The target is small nuclear ribonucleoprotein G: MSQPPELKKFMDKKLSLKLHGGRHVQGILWGFDPFVNLVIDECVEMTTSGQQNNIGMVVIQRNGIIMLEALERV

The starting binder is an antibody Fv: VH: QVQLVQSGAEVKKPGASVKVSCKASGYTLYLDTFHWVRQAPGQGLEWMGRILPSYGLKKYAPRLQDRVTMTRDTSTSTVYMELSSLRSEDTAVYYCARTPQVTSEYWGQGTTVTVSS VL: DVVMTQSPLSLPVTLGQPASISCKSSQSLLFTTGINYLNWFQQRPGQSPRRLIYEASKRVSGVPDRFSGSGSGTDFTLKISRVEAEDVGVYYCMQHLHNPWTFGQGTRLEIK

A model of the two together, with the target as the first chain:
């Protein structure tokens, strides 16, 4: 399950994450652990109403991620 | 009441190292980030880097990354900044700051480091 | 490095009058979410800095409402609607989108 080398290329990059429950967040990958839990800096949650809430630093568990996309060149 | 208390002033010779501590007293959040910022006499602020103590994750300003090390001791709620190969231009007040997500940030009192031959 | 350029660098102001400080960034601070990663700090004489404004326009809790921030992208402004004696100090803008995080050179506000 853990694939740290692939995540290393996303370090310090702006990411978009689609999470379970229809949640969408964007932020900057600051770090990860061997279990592919992601530490996301400057995390902003995109609400269904279009509001954007900066929730700061969060840890997002691998099993909560549906899709991960870089928003800039890797 | 949250306070950041830094170690005392240091006088060093060129080529030496200095290690400044920053102890957080009071309640801290699991994902609070600590920053080190320095200010040379009469000059502006320079960001040196940050550390997330809960994960030991660090990010350094590139021009300092070969000389700076940031560490933590979670059992004492203390973060450290060590700067090696000191030069006279490293003479500055060194601040630590804790930046909670959406609340007021807290700053240490500053640690004066003087590098002179 | 992203260069943050403040103007003016020295700002003498009559007590009770407004003050305005410009900050220009060499790169856009507007993230894809529409959020600007721009802070304003105040450093009173002999004190540690404190943050006044985050996300370009939002006041930190406890900061008087006479302080306001505006702007987007590369151009930002800090305004003080009525300067008080306690506002004397140096004001810094700071970006935290691009590594390394960088400060402007500072604007010294003085009562004339």
């Amino acid at each position: 399950m853990s694939q740290p080398p692939e995540l290393k290329k996303f370090m310090d990059k702006k990411l978009s994450l689609k999470l379970h429950g229809g949640r969408h967040v964007q932020g900057i990958l600051w770090g990860f652990d061997p279990f592919v839990n992601l530490v996301i800096d400057e995390c902003v949650e995109m609400t269904t109403s279009g509001q954007q809430n900066n929730i700061g630093m969060v840890v997002i568990q691998r099993n909560g991620i549906i899709m991960l996309e870089a928003l800039e060149r890797v | 009441q949250v306070q950041l208390v830094q170690s005392g002033a240091e006088v060093k010779k060129p080529g030496a190292s200095v290690k400044v501590s920053c102890k957080a007293s009071g309640y801290t959040l699991y994902l609070d980030t600590f920053h080190w910022v320095r200010q040379a006499p009469g000059q502006g602020l320079e960001w040196m880097g940050r550390i997330l103590p809960s994960y030991g994750l660090k990010k350094y300003a590139p021009r300092l990354q070969d000389r700076v090390t940031m560490t933590r001791d979670t059992s004492t709620s203390t973060v450290y900044m060590e700067l090696s190969s000191l030069r006279s231009e490293d003479t500055a007040v060194y601040y630590c700051a804790r930046t909670p997500q959406v609340t007021s940030e807290y700053w240490g009192q500053g640690t004066t480091v003087t590098v002179s031959s | 490095d992203v260069v943050m350029t403040q103007s003016p660098l020295s700002l003498p102001v009559t007590l009770g009058q407004p003050a305005s400080i410009s900050c220009k960034s060499s790169q856009s601070l507007l993230f894809t979410t529409g959020i600007n990663y721009l802070n304003w700090f105040q450093q009173r004489p002999g004190q540690s800095p404190r943050r006044l404004i985050y996300e370009a326009s939002k006041r930190v809790s406890g900061v008087p409402d006479r302080f306001s921030g505006s702007g987007s992208g590369t151009d930002f402004t800090l305004k003080i609607s009525r300067v008080e004696a306690e506002d004397v100090g140096v004001y810094y803008c700071m970006q935290h989108l691009h590594n390394p995080w960088t400060f402007g050179q500072g604007t010294r506000l003085e009562i004339k």

The site lies mostly on the target's strands. The antibody's heavy chain covers a largely hydrophobic patch around target W30, V39 and M57 to V59, and forms salt bridges with target D12 and D41. The light chain meets a more polar surface that includes target K14, E42, Q52 and N54.

Numbering is sequential along each chain and follows no antibody scheme. All structures and binding effects here come from computation rather than measurement. Each mutant is compared with the incumbent, the best design so far.

How does heavy-chain T33S rank against the starting design?

Below it, by prediction. This CDR-H1 threonine rests against target W30, and the serine mutant cannot be placed reliably. Serine keeps the hydroxyl but lacks the methyl group, which probably supplies the packing.

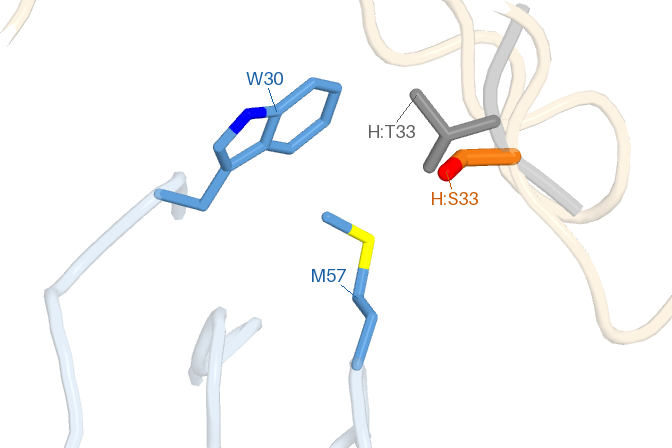
Heavy-chain T33S, with the old side chain gray, the new one orange, and target W30 and M57 blue. Each close-up shows one of several predicted models, with close polar atoms joined by dashes; some don't hold up in repeat predictions, and the text doesn't count them.

Does heavy-chain K58I lose or gain affinity?

Neither, as modelled, so lysine stays. Both side chains only graze target W30 from CDR-H2, which may be why removing the charge matters little.

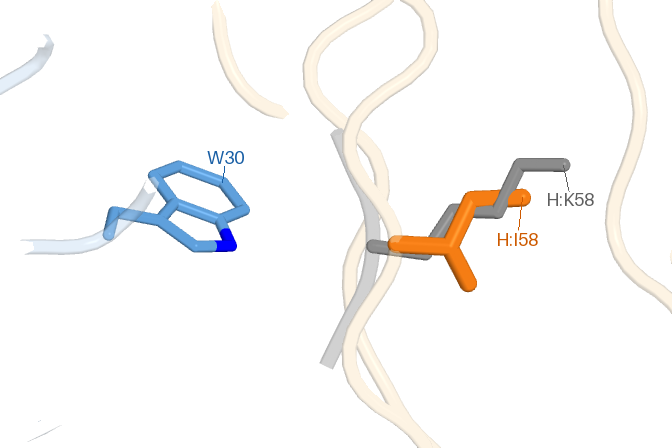
Heavy-chain K58I beside target W30.

Is heavy-chain Q101F harmful or helpful?

Harmful, the prediction says. The CDR-H3 glutamine hydrogen-bonds to the backbone of target I55 and lies against G56. Phenylalanine's placement is uncertain, but its ring cannot supply that bond and may be too bulky.

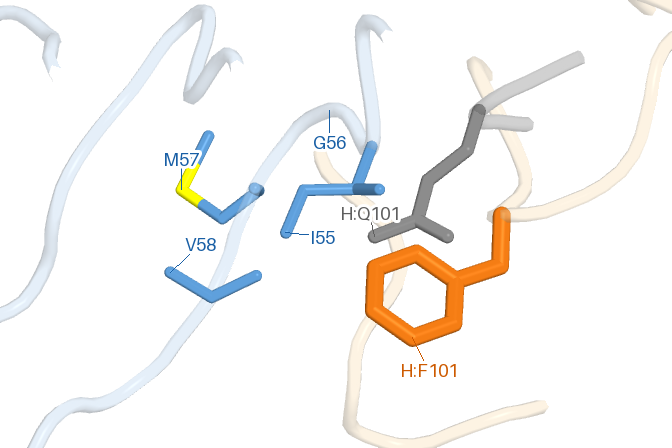
Heavy-chain Q101F laid onto the incumbent's pose, with target I55 to V58.

Is binding impaired by light-chain H96N?

Yes, predicted binding weakens. The CDR-L3 histidine hydrogen-bonds to target E42. The mutant has no dependable structure, though the shorter asparagine plausibly fails to reach the carboxylate.

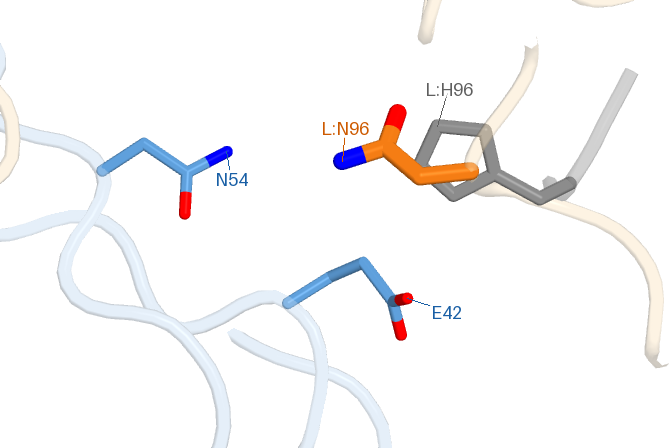
Light-chain H96N with target E42 and N54.

Would skipping heavy-chain L57V mean missing a better binder?

No, computed binding declines. The CDR-H2 leucine nestles against target W30, G31 and V39. Valine's contacts are unresolved; it is also hydrophobic, but probably too short to span this patch.

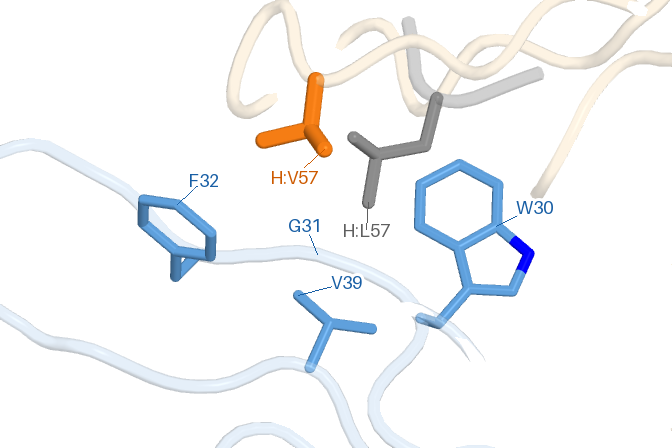
Heavy-chain L57V near target W30, G31, F32 and V39.

Where does light-chain Y37P stand against the incumbent?

Lower in predicted binding. The CDR-L1 tyrosine leans on target E42 and hydrogen-bonds to its backbone, while the mutant yields no trustworthy pose. Proline offers little reach and may distort the antibody's own backbone.

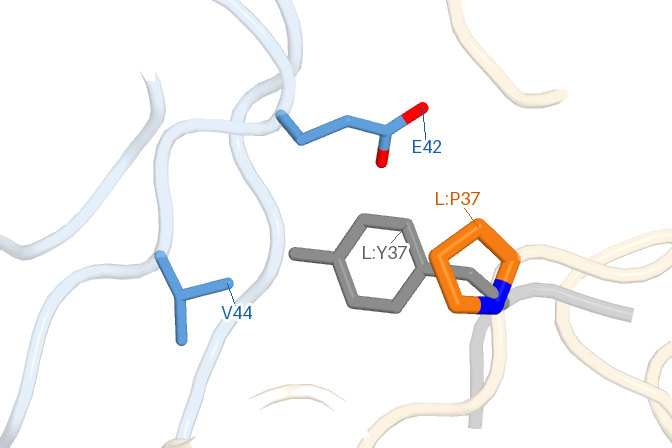
Light-chain Y37P with target E42 and V44.

Is affinity lost or gained with light-chain F31Y?

Lost, in the model. The CDR-L1 phenylalanine lies against target K14 and G27. Tyrosine's position is unclear, but its only addition is a hydroxyl, which may be costly to bury here.

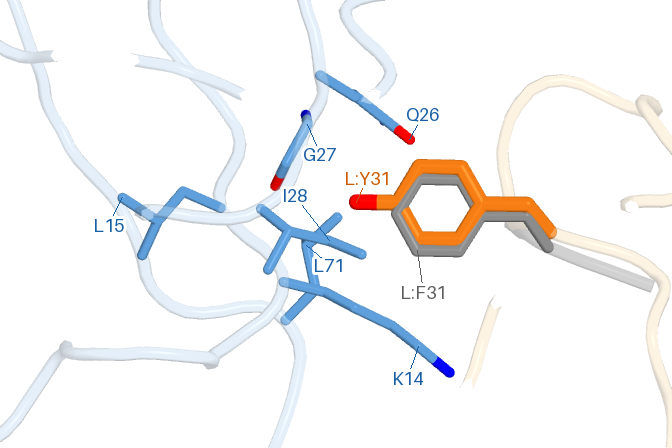
Light-chain F31Y laid onto the incumbent's pose, near target K14, Q26, G27 and I28.

Does heavy-chain Y55W hurt or help?

It is predicted to help, and this mutant becomes the incumbent. The CDR-H2 tyrosine touches target V39 and V59; tryptophan keeps both and extends to target F32, D33 and N37. The larger ring system seems to cover surface that tyrosine leaves open.

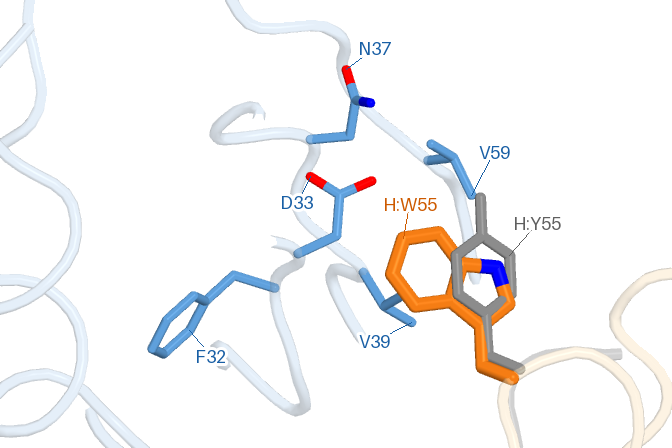
Heavy-chain Y55W with target F32, D33, N37, V39 and V59.

Does heavy-chain W55K impair binding?

Yes, by prediction, so tryptophan stays. Its broad contact, from target F32 across to V59, gives way to an uncertain pose. A thin, charged lysine is probably a poor match for the target's valines and phenylalanine.

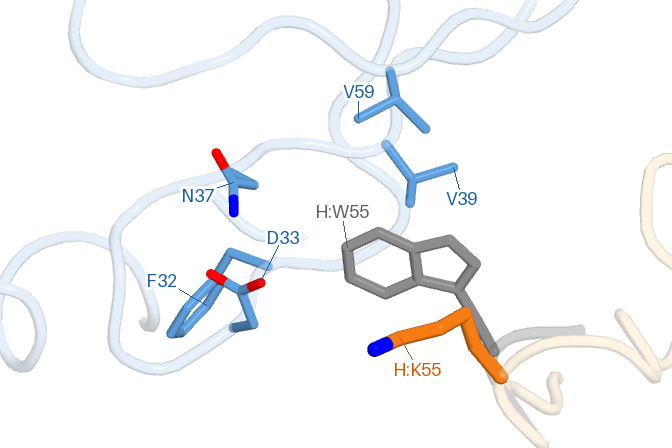
Heavy-chain W55K laid onto the incumbent's pose, with target F32, D33, N37, V39 and V59.

Would a panel without heavy-chain R50H miss a better binder?

No, modelled binding falls sharply. The CDR-H2 arginine both presses on target W30 and forms a salt bridge with D41. No reliable pose emerges for histidine, which is shorter and mostly neutral, and so unlikely to preserve the bridge.

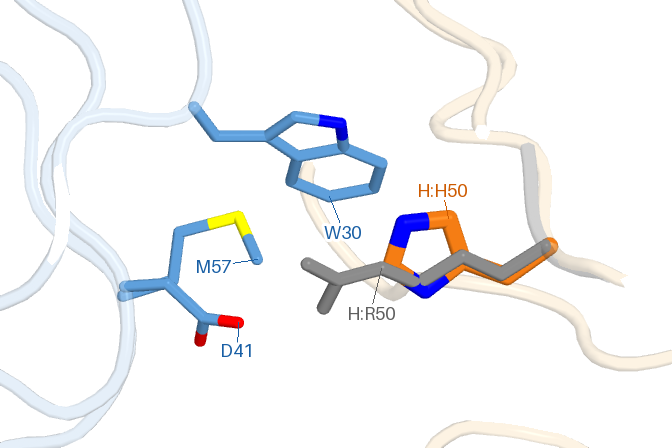
Heavy-chain R50H laid onto the incumbent's pose, with target W30, D41 and M57.

How should heavy-chain L57Y be ranked?

Far below the incumbent in computed binding. Leucine fits against target W30, G31 and V39, whereas tyrosine cannot be confidently placed. Since the smaller valine also loses, this looks like a space sized for leucine, with crowding the costlier mismatch.

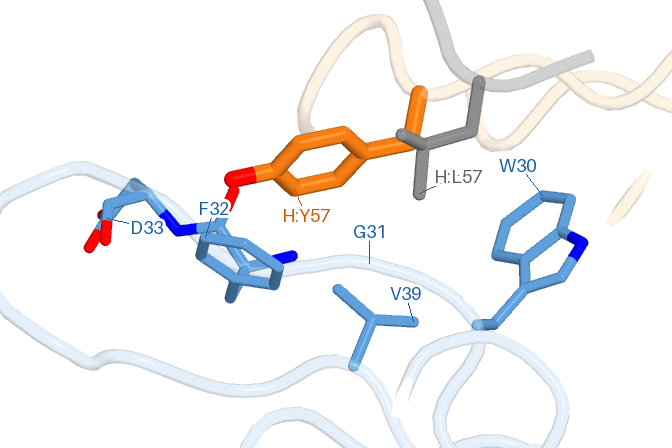
Heavy-chain L57Y near target W30 to D33 and V39.

Does heavy-chain L31I gain affinity or lose it?

It is predicted to lose a great deal. The CDR-H1 leucine lies along target M57, V58 and V59, and the mutant's contacts are undetermined. Isoleucine has the same size but branches nearer the backbone, so shape is the likely cause.

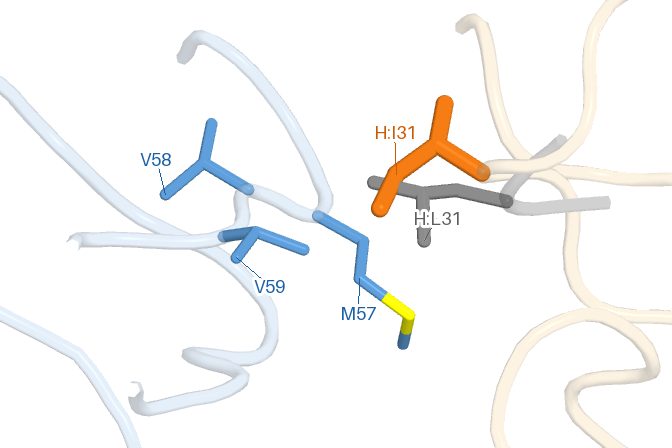
Heavy-chain L31I with target M57, V58 and V59.

Is light-chain W101R helpful or harmful?

Very harmful, as computed. The CDR-L3 tryptophan only brushes target D41, and the mutant has no settled pose, so the contacts do not explain the loss. Tryptophan may instead support the loops where the heavy and light chains meet.

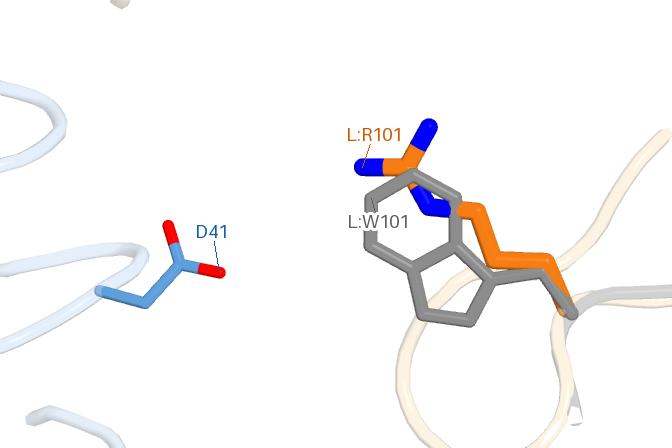
Light-chain W101R laid onto the incumbent's pose, with target D41.

Does binding suffer with light-chain F31Q?

Yes, the predicted loss is large. In this incumbent, phenylalanine covers target K14, Q26 and G27. Glutamine's arrangement is uncertain, but a flexible amide presumably cannot replace a flat, nonpolar ring.

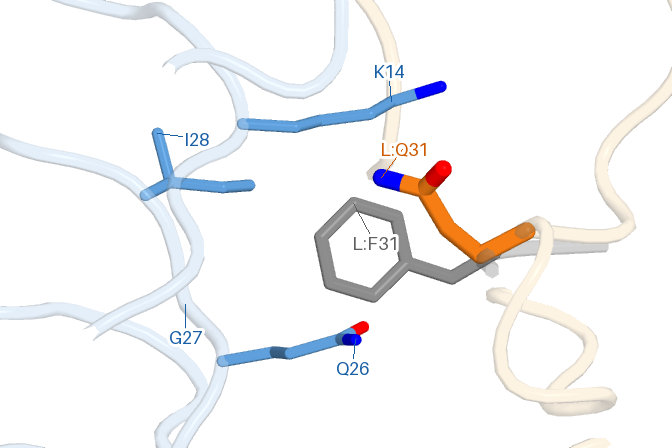
Light-chain F31Q laid onto the incumbent's pose, with target K14, Q26, G27 and I28.

Would skipping light-chain G34N mean missing a better binder?

Yes, it is expected to bind better, and it joins heavy-chain Y55W in the incumbent. The CDR-L1 glycine scarcely reaches target Q52, whereas asparagine makes a backbone hydrogen bond to it, and light-chain T33 now packs against it too. Because the bond uses the backbone, the benefit may come from a shift in loop shape.

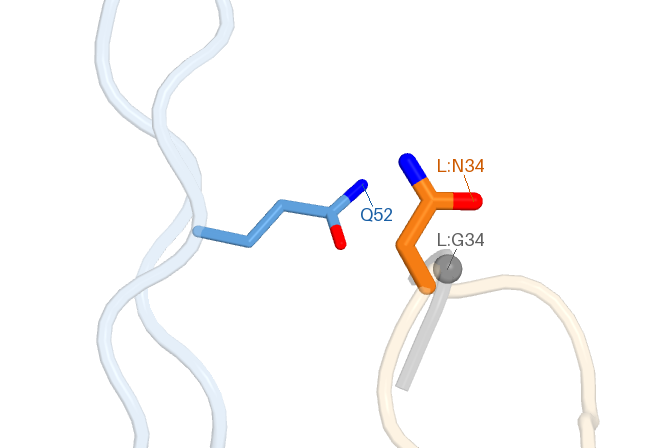
Light-chain G34N beside target Q52.

Where does light-chain F31W rank?

About level with the incumbent, by prediction, so phenylalanine stays. Here phenylalanine touches target K14 and E72, while tryptophan touches target K14, G27, I28 and V44 and hydrogen-bonds to the backbone of E42. A largely nonpolar aromatic seems sufficient, and it is unclear why the added contacts bring no gain.

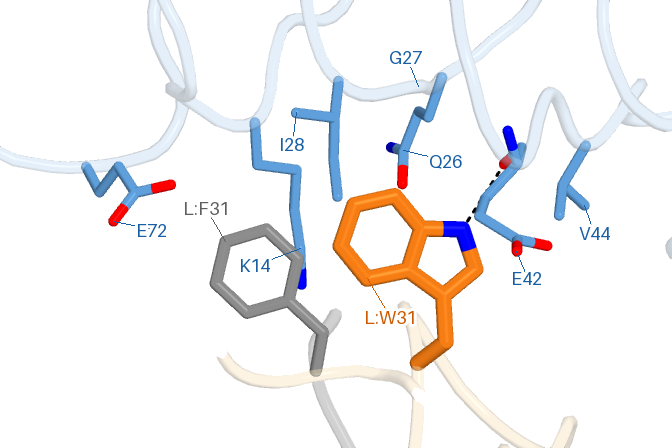
Light-chain F31W near target K14, G27, I28, E42, V44 and E72.

Does light-chain Y37L lose or gain affinity?

It gains predicted affinity and is carried forward. In this incumbent, tyrosine rests on target E42 without its earlier hydrogen bond, and leucine keeps that packing. Elsewhere, heavy-chain V102 now meets target N54, and light-chain F31 adds contact with target I28 and a backbone hydrogen bond to K14. Light-chain T32 loses its bond to target Q26, and light-chain T33 its packing on target Q52. The smaller side chain may let the surrounding loops settle more favorably.

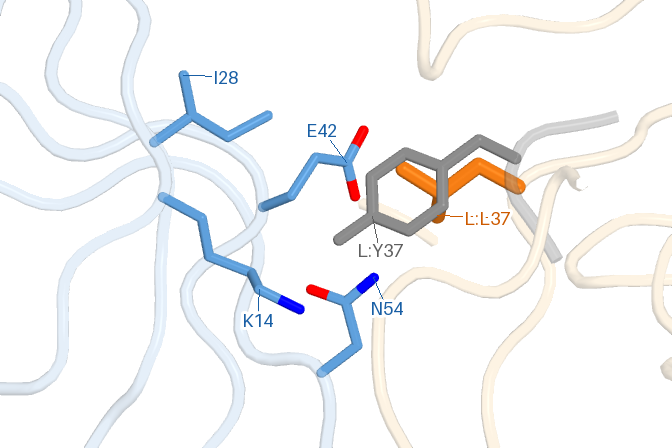
Light-chain Y37L with target K14, I28, E42 and N54.

Is heavy-chain K58I harmful or helpful in this newer incumbent?

Neither, the model suggests, and lysine is kept. As before, either residue makes only glancing contact with target W30.

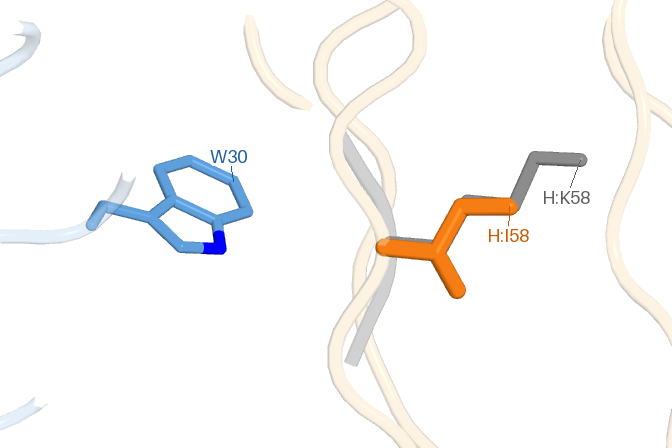
Heavy-chain K58I next to target W30.

The best design overall carries heavy-chain Y55W and light-chain G34N/Y37L. It is predicted to bind far better than the start, with moderate confidence in the modelled interface.

Its sequence is: VH: QVQLVQSGAEVKKPGASVKVSCKASGYTLYLDTFHWVRQAPGQGLEWMGRILPSWGLKKYAPRLQDRVTMTRDTSTSTVYMELSSLRSEDTAVYYCARTPQVTSEYWGQGTTVTVSS VL: DVVMTQSPLSLPVTLGQPASISCKSSQSLLFTTNINLLNWFQQRPGQSPRRLIYEASKRVSGVPDRFSGSGSGTDFTLKISRVEAEDVGVYYCMQHLHNPWTFGQGTRLEIK

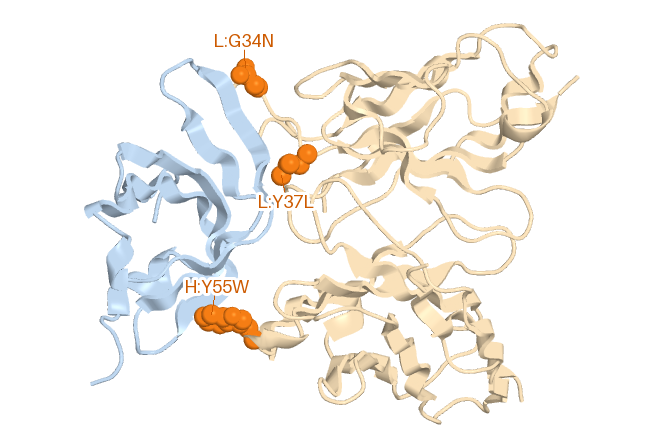
The whole final complex, with the target pale blue, the binder pale orange and the substituted side chains as orange spheres.

What does this target want from a binder?

On the heavy-chain side, the predictions favor closely fitted hydrophobic groups: tryptophan at 55 over target F32, V39 and V59, leucine at 31 along target M57 to V59, and leucine at 57 and threonine at 33 against target W30. They also favor keeping polar partners, with heavy-chain R50 paired to target D41 and light-chain H96 to target E42.

On the light-chain side, they favor phenylalanine or tryptophan at 31 by target K14, asparagine at 34 by target Q52, and leucine at 37 against target E42. Light-chain W101 is worth keeping despite its minimal contact, whereas heavy-chain 58 accepts lysine or isoleucine alike.

The predictions argue against shortening side chains that reach the target's acids, resizing or rebranching the fitted leucines, and putting tyrosine or glutamine at light-chain 31. They likewise disfavor proline at light-chain 37, phenylalanine at heavy-chain 101, and a positive charge in place of heavy-chain W55 or light-chain W101.